Antibody substitutions against a Xanthomonas YCII-related protein

How does an antibody grip a surface where greasy and polar side chains sit side by side? Our target, a YCII-related domain-containing protein from Xanthomonas, poses that problem with a largely helical site that mixes leucines with glutamines. Covering the leucines shelters them from water, while covering the glutamines can cost hydrogen bonds. Every structure and binding outcome we discuss comes from computation rather than measurement.

The target sequence: MVYIITLTYRVAAQALSVHLQAHQQWLRAQLDAGLFLAAGPSDDGMGGIVLAHTTDRTALERAVAADPFVVHQLVDVSVQGFTPVVRAEGFLNG

The starting antibody Fv: VH: QVQLQESGPGLVKPSQTLSLTCSFSGFSLTNRYMGVGWIRQPSGKGLEWLAHIDDDDDKFYNPSLKSRLTISKDTSKNQVSLKITSVTAADTAVYFCARLRGVPPRFDSWGQGTLVTVSS VL: DIQMTQSTSSLSASVGDRVTITCRASQSYSNLLNWYQQKPGKAVKLLIYWAWFLQSGVPSRFSGSGSGTDYTLTISSLQQEDFATYFCQQGNYSSSTFGQGTKLEIK

Structure prediction before any mutation:
């Protein structure tokens, strides 16, 4: 199943800046582990979006809860899953 | 479609105040996590950050120049202004304004720059 | 205040080369490091932010790496349009400094 994880900033930029390095390290670890497929800032600048692929939603929720932005209560989190019944060739080849 | 344009006097005499205006479109300082900054470049030299102002009206200045700098915004006009007091020949440079995205901090769209020469 | 040093002021390379440009911070800080490209007569362009995030619209041959004090910009296969001056920037929200620039020239 593919998951869309939306992180919405709830604090001032300076407060977020304190945790940006730890957040980046968390993101890289999940990309390297293969849990996350892609991530980036939302186009409106109000947060970030992560694309994940897993069969284990509980493991995904634990990984999201470990985000320093979540640990320090800097963001609201939304997790929405879907099955990609229509997809481009090469998507999730791996 | 984000655009920024600097305007300034071109020529300023020593000891006077240099006033610069950045006019921009495609974004607004009513948007959160948004700002505008000023960067300058003397001829043949590197880039030097001067100041920036954000949507919360927080102002930040290069510590080596802070006593001479004043940044302000007019949100309704989509303008940000910079004043530099007591100019000398060392203030001769191309002056750029740029959009600051606040998280993570970065200047993701720049004006073309305006040359200001300080000369008697 | 954190100073950014680009030890190489000028670098010569040929089209197709893999090029690395380095930037060193005077002390370890958060990975709020950005890379910019400047060409004469053109607006300055953001390439890489937050050490390794590729800015939208920037070709994938550009990449960033590093942490702590040592950062690199890599161009995997140099194109004719990549000859420019490259600046690193520490992008702390409350203050910012740029490296001196590295000019990339045709060999």
């Amino acid at each position: 199943m593919v998951y869309i994880i939306t992180l919405t900033y709830r604090v001032a930029a300076q407060a977020l800046s304190v945790h940006l390095q730890a957040h980046q390290q968390w993101l890289r670890a999940q990309l390297d582990a293969g849990l996350f497929l892609a991530a980036g800032p939302s186009d409106d600048g109000m947060g970030g979006i992560v694309l994940a692929h897993t069969t284990d939603r509980t493991a995904l929720e634990r990984a999201v809860a470990a985000d320093p932005f979540v640990v320090h209560q800097l963001v609201d989190v939304s997790v929405q899953g879907f099955t990609p019944v229509v997809r481009a060739e090469g998507f999730l080849n791996g | 479609q984000v655009q920024l344009q600097e305007s300034g006097p071109g020529l300023v005499k020593p000891s006077q105040t240099l006033s610069l205006t950045c006019s921009f479109s495609g974004f607004s300082l009513t948007n959160r996590y948004m700002g505008v900054g000023w960067i300058r470049q003397p001829s043949g030299k590197g880039l030097e950050w001067l100041a920036h102002i954000d949507d919360d009206d927080d102002k930040f200045y290069n510590p080596s120049l802070k006593s001479r700098l004043t940044i302000s915004k007019d949100t309704s006009k989509n303008q940000v202004s910079l004043k530099i007091t007591s100019v000398t020949a060392a203030d001769t440079a191309v002056y750029f304004c740029a959009r600051l995205r606040g998280v993570p901090p970065r200047f993701d769209s720049w004006g073309q720059g305006t040359l200001v020469t300080v000369s008697s | 205040d954190i100073q950014m040093t680009q030890s190489t002021s000028s670098l010569s390379a040929s089209v197709g080369d893999r090029v690395t440009i380095t930037c060193r911070a005077s002390q370890s800080y958060s990975n709020l490091l950005n890379w910019y490209q400047q060409k004469p007569g053109k607006a300055v362009k953001l390439l890489i932010y937050w050490a390794w995030f590729l800015q939208s619209g920037v070709p994938s041959r550009f990449s960033g790496s590093g942490s702590g004090t040592d950062y690199t910009l890599t161009i995997s296969s140099l194109q004719q349009e990549d000859f420019a001056t490259y600046f690193c920037q520490q992008g702390n929200y409350s203050s910012s400094t740029f490296g001196q620039g590295t000019k990339l020239e045709i060999k």

Numbering runs sequentially along each chain, with no antibody scheme applied. At the start, the heavy-chain loops lie around target Y9, A13 and M46, while the light-chain loops follow the helical surface toward target R28. We compare each mutant with the incumbent, the best design so far.

1. When we change Y to E at heavy-chain position 33, predicted binding weakens sharply. This CDR-H1 tyrosine rests against target Y9, V11, A12, A13 and M46 and hydrogen-bonds to the V11 backbone. With glutamate, no reliable bound arrangement emerges. Presumably a charge is a poor replacement for a ring in such nonpolar surroundings. We keep tyrosine.

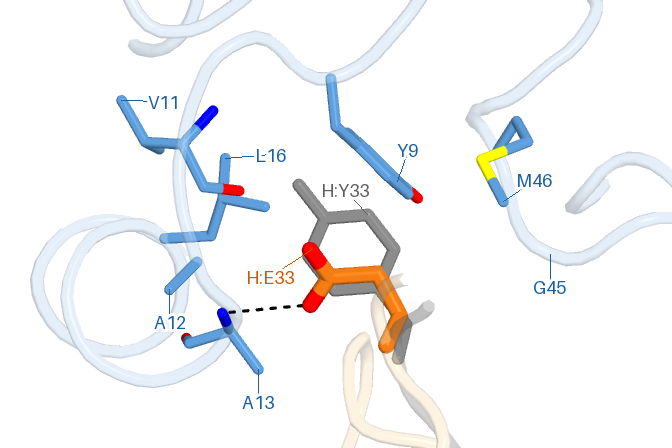
Y to E at heavy-chain position 33, with the old side chain gray, the new one orange, and target residues including Y9, V11 and M46 blue. Here and below, any dashes link polar atoms that lie close in one sampled model; the text goes by what most predictions agree on, which may be fewer bonds.

2. Y to V at light-chain position 29: favorable, by prediction. The tyrosine only grazes target Q21, and valine makes no lasting contact, so the contacts do not explain the gain. This CDR-L1 mutant becomes the incumbent.

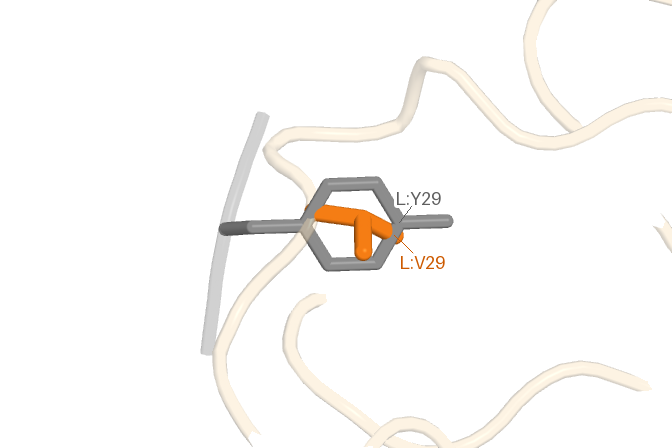
Y to V at light-chain position 29, with no target residue near enough to draw.

3. D to T at heavy-chain position 58, together with Y to N at light-chain position 93, is about neutral for predicted binding. Threonine gives up the aspartate's faint touch on target Q14. In CDR-L3, tyrosine lies against target A13 and Q14, whereas asparagine keeps A13 and hydrogen-bonds to S17. That may be an even trade, though we cannot separate the two substitutions. Neither is kept.

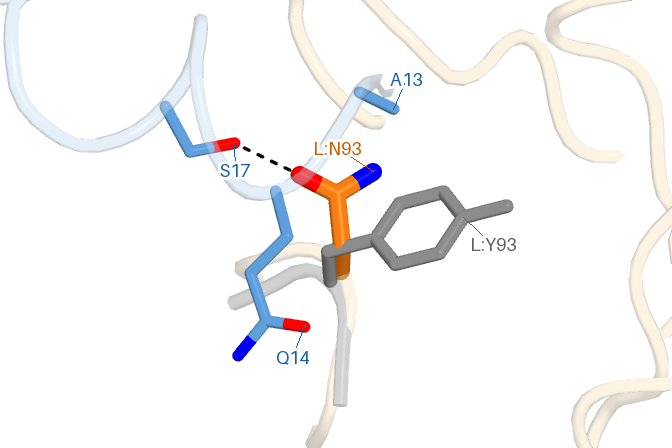
Y to N at light-chain position 93, beside target A13, Q14 and S17.

4. Relative to the incumbent, Y to S at heavy-chain position 33 makes the modelled interaction far weaker, and the antibody's placement becomes uncertain. Serine retains a hydroxyl, but is probably too short to reach the backbone of target V11 or fill the space between Y9 and M46. The incumbent stands.

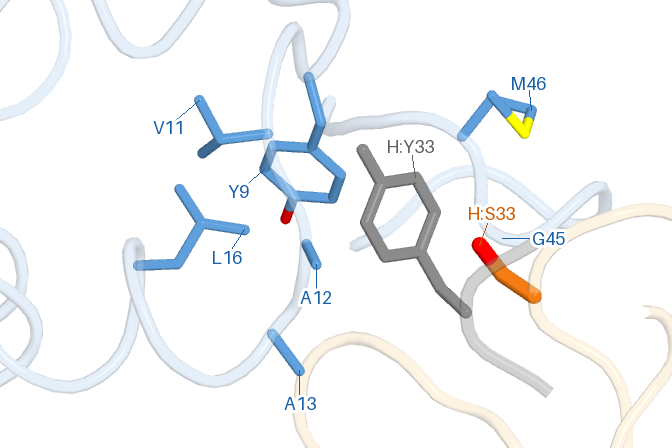
Y to S at heavy-chain position 33, with target Y9, V11, A13 and M46.

5. With V to K at heavy-chain position 103 in place, the antibody is predicted to fall far behind the incumbent. This CDR-H3 valine nestles among target Y9, A13 and L16. The lysine mutant gives no trustworthy structure to inspect, but a long, charged side chain would likely be costly to bury in that hydrophobic patch. Valine stays.

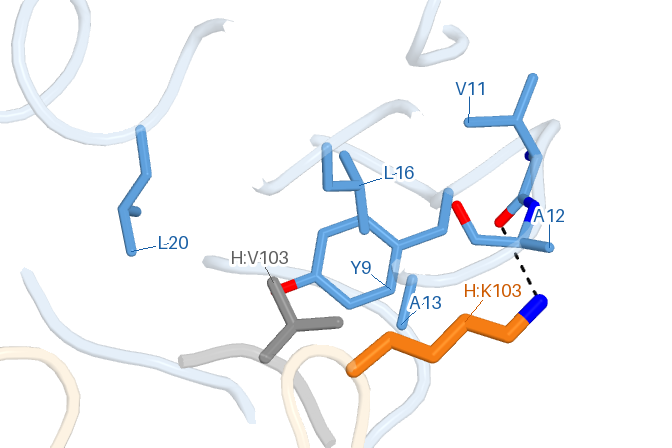
V to K at heavy-chain position 103, with target Y9, A13, L16 and L20.

6. When we apply G to Q at heavy-chain position 102, binding is expected to strengthen. Glycine scarcely reaches target A13, while glutamine settles against it, and heavy-chain Y33 gains a contact with target L16. The added side chain may extend the packed surface and help seat the neighboring loop. We carry this substitution forward.

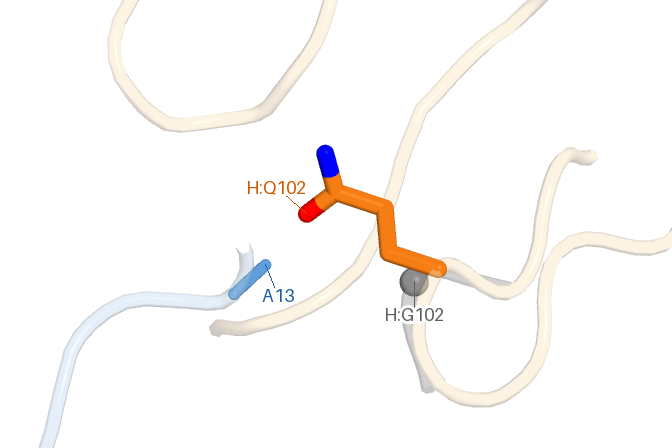
G to Q at heavy-chain position 102, beside target A13.

7. Y to M at light-chain position 49 is unfavorable for computed binding. The framework tyrosine just brushes target P41. Methionine packs against that proline, and light-chain L32 picks up contact with target L20. These added contacts leave the decline unexplained, so more contact need not mean a better design. We retain tyrosine.

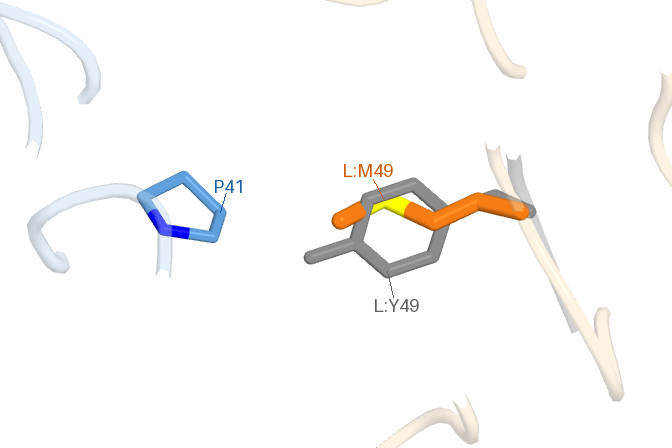
Y to M at light-chain position 49, beside target P41.

8. Compared with the incumbent, Y to R at heavy-chain position 33 makes the predicted interaction much weaker, with no dependable bound structure. Arginine has length and hydrogen-bond donors, but its flexible, charged side chain seems unable to replace a ring set among target Y9, V11, L16 and M46. We set it aside.

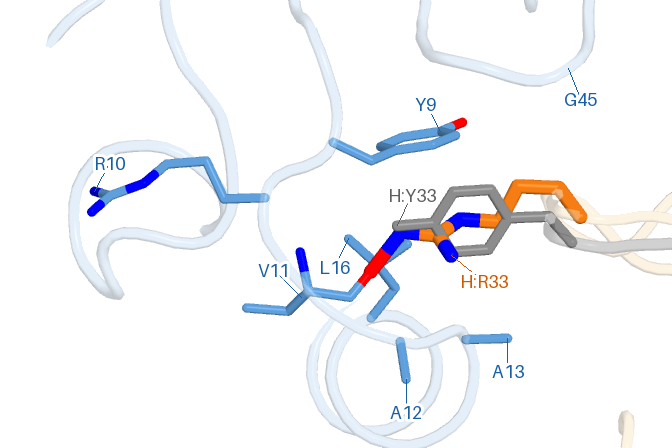
Y to R at heavy-chain position 33, with target Y9, R10, V11 and L16.

9. With Y to T at light-chain position 93, the modelled antibody roughly matches the incumbent. The tyrosine, which now leans only on target Q14, gives way to a threonine that skims S17, and heavy-chain Y33 loses its packing against target V11. The ring at light-chain position 93 appears dispensable, but the incumbent stays.

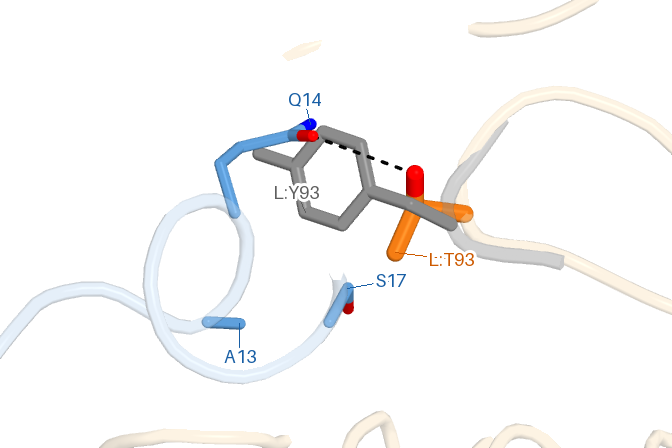
Y to T at light-chain position 93, near target A13, Q14 and S17.

10. V to W at heavy-chain position 103 is predicted to leave the antibody far behind the incumbent, and the complex cannot be modelled with confidence. Tryptophan is hydrophobic too, so size is the likely difficulty: the space valine occupies among target Y9, A13 and L16 may not admit an indole. We keep valine.

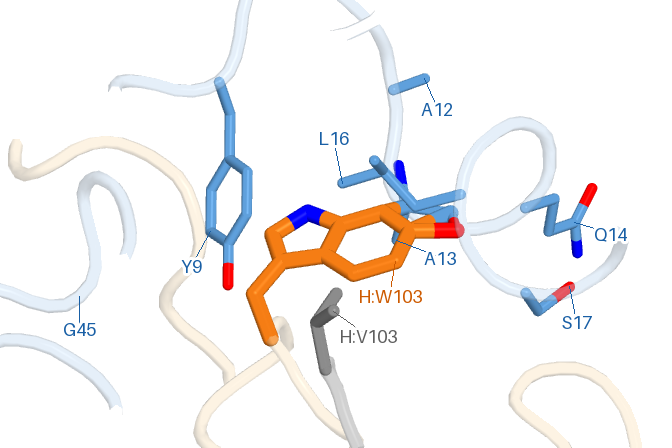
V to W at heavy-chain position 103, with target Y9, A13, L16 and S17.

11. When we change M to G at heavy-chain position 34, predicted binding persists essentially unchanged. Methionine has only a glancing contact with target D44, and glycine has no stable one. Although it adjoins heavy-chain Y33, this side chain seems to offer the interface little. The substitution is not adopted.

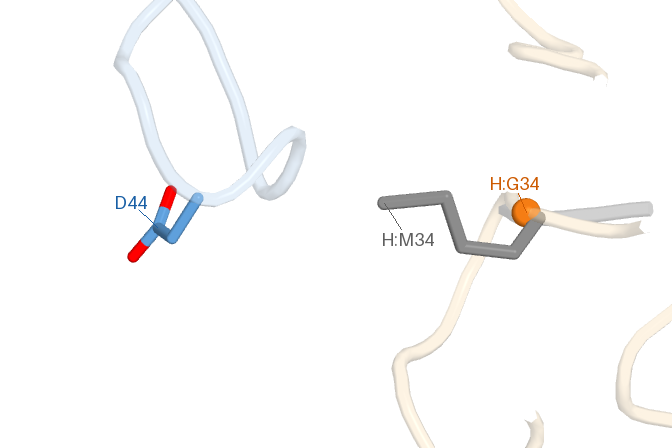
M to G at heavy-chain position 34, beside target D44.

12. V to I at heavy-chain position 103: no appreciable effect on computed binding. Isoleucine meets the same target residues, Y9, A13 and L16, while heavy-chain Y33 loses contact with target A12. The patch apparently accepts a slightly larger branched aliphatic side chain without rewarding the extra carbon. Valine remains.

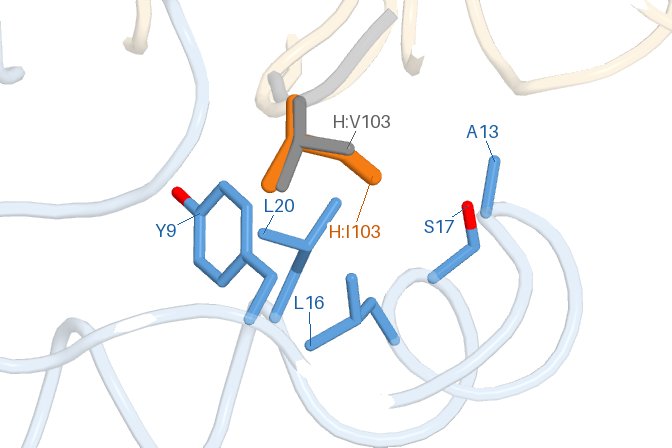
V to I at heavy-chain position 103, with target Y9, A13 and L16.

13. F to Y at light-chain position 53 is strongly unfavorable for predicted binding. This CDR-L2 phenylalanine sits on target L27, whereas tyrosine lies against Q24. Elsewhere, light-chain Y93 gains target S17, and heavy-chain Y33 loses its packing on target V11. The added hydroxyl may be unwelcome beside leucine, drawing the ring away from its hydrophobic partner. We keep phenylalanine.

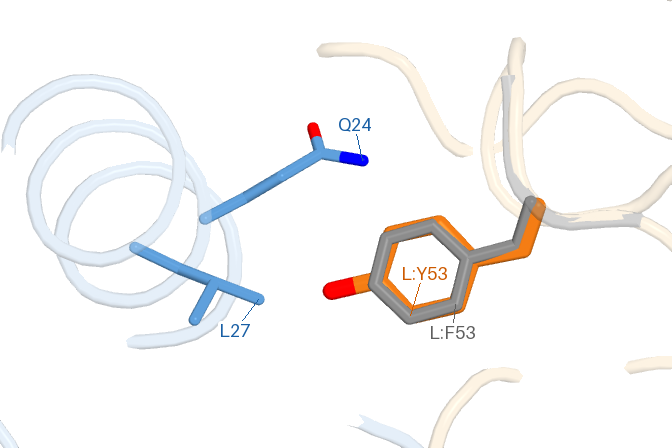
F to Y at light-chain position 53, beside target Q24 and L27.

14. Relative to the incumbent, Y to G at heavy-chain position 33 plus Y to R at light-chain position 93 makes the computed interaction far weaker. Arginine preserves the contact with target Q14, but glycine forfeits all the heavy-chain tyrosine's packing and its hydrogen bond. The earlier mutants make glycine the likelier cause, though this pair cannot clear the arginine. Neither goes forward.

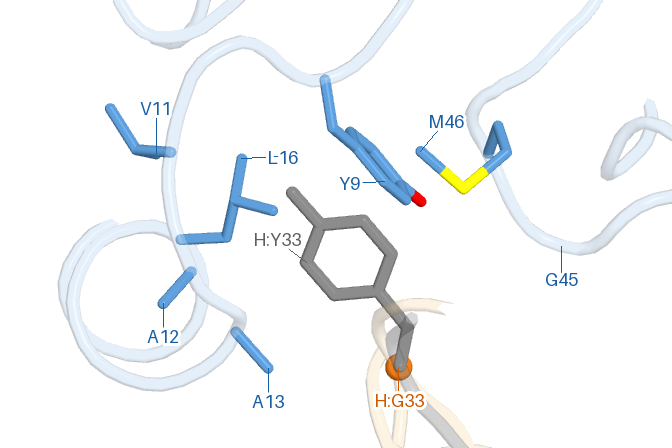
Y to G at heavy-chain position 33, with target Y9, V11, L16 and M46.

15. With S to Q at light-chain position 30 in place, the antibody is expected to bind about as well as the incumbent. Both side chains touch target Q21 and hydrogen-bond to it, so the longer one seems simply to do the same job. Serine stays.

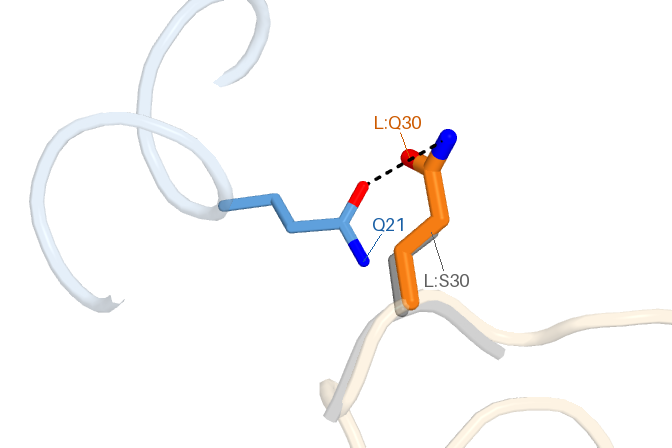
S to Q at light-chain position 30, beside target Q21.

16. When we combine R to Y at heavy-chain position 106 with Y to L at light-chain position 93, predicted binding strengthens. The arginine only grazes target P41, and its replacement makes no persistent contact. Leucine spreads across target A13, Q14 and S17, where tyrosine meets just Q14, while heavy-chain Y33 loses its packing on target V11. A snugger leucine or the removal of a charge could be responsible, and we cannot credit either alone. Both are carried forward.

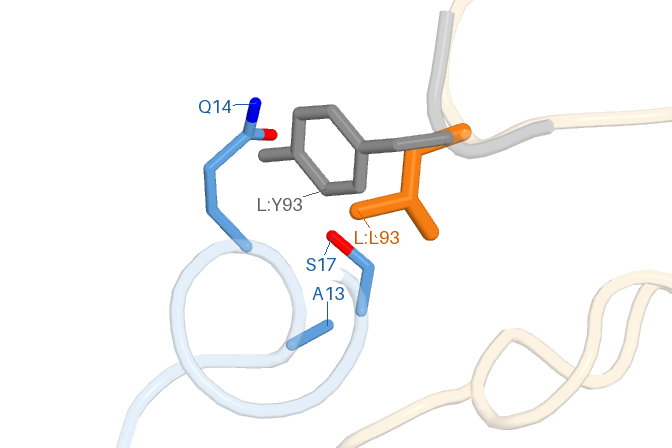
Y to L at light-chain position 93, with target A13, Q14 and S17.

That mutant is the best of the series, with a confidently modelled interface and predicted binding far better than the start. It carries Y to V at light-chain position 29, Y to L at light-chain position 93, G to Q at heavy-chain position 102 and R to Y at heavy-chain position 106.

Its sequence: VH: QVQLQESGPGLVKPSQTLSLTCSFSGFSLTNRYMGVGWIRQPSGKGLEWLAHIDDDDDKFYNPSLKSRLTISKDTSKNQVSLKITSVTAADTAVYFCARLRQVPPYFDSWGQGTLVTVSS VL: DIQMTQSTSSLSASVGDRVTITCRASQSVSNLLNWYQQKPGKAVKLLIYWAWFLQSGVPSRFSGSGSGTDYTLTISSLQQEDFATYFCQQGNLSSSTFGQGTKLEIK

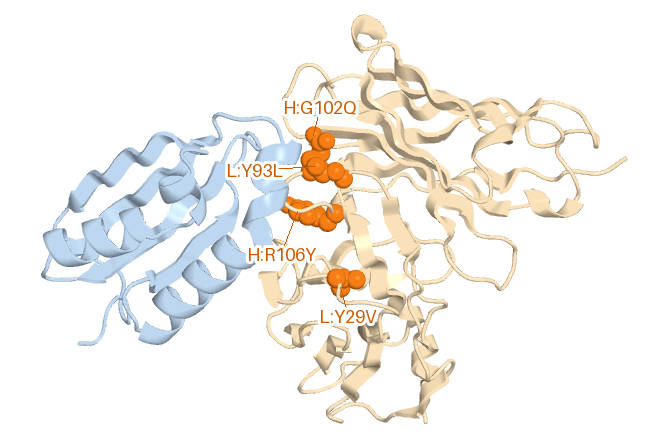
The whole final complex, with the target pale blue, the antibody pale orange and the side chains that differ from the start as orange spheres.

So what does this target want? The predictions favor tyrosine at heavy-chain position 33, packed between target Y9 and M46 and hydrogen-bonded to the V11 backbone. They favor a compact aliphatic residue, valine or isoleucine, at heavy-chain position 103, and phenylalanine at light-chain position 53 against target L27. Light-chain N31, W50 and W52 also line the helix around target Q24, though we have no substitutions to tell us their worth.

Around that core, the predictions prefer glutamine to glycine at heavy-chain position 102 and valine to tyrosine at light-chain position 29. Light-chain position 30 accepts either serine or glutamine, and light-chain position 93 is tolerant, with leucine favored in company with heavy-chain Y106. They warn us away from charged or tiny residues at heavy-chain position 33, charge or great bulk at heavy-chain position 103, and a hydroxyl on the ring at light-chain position 53.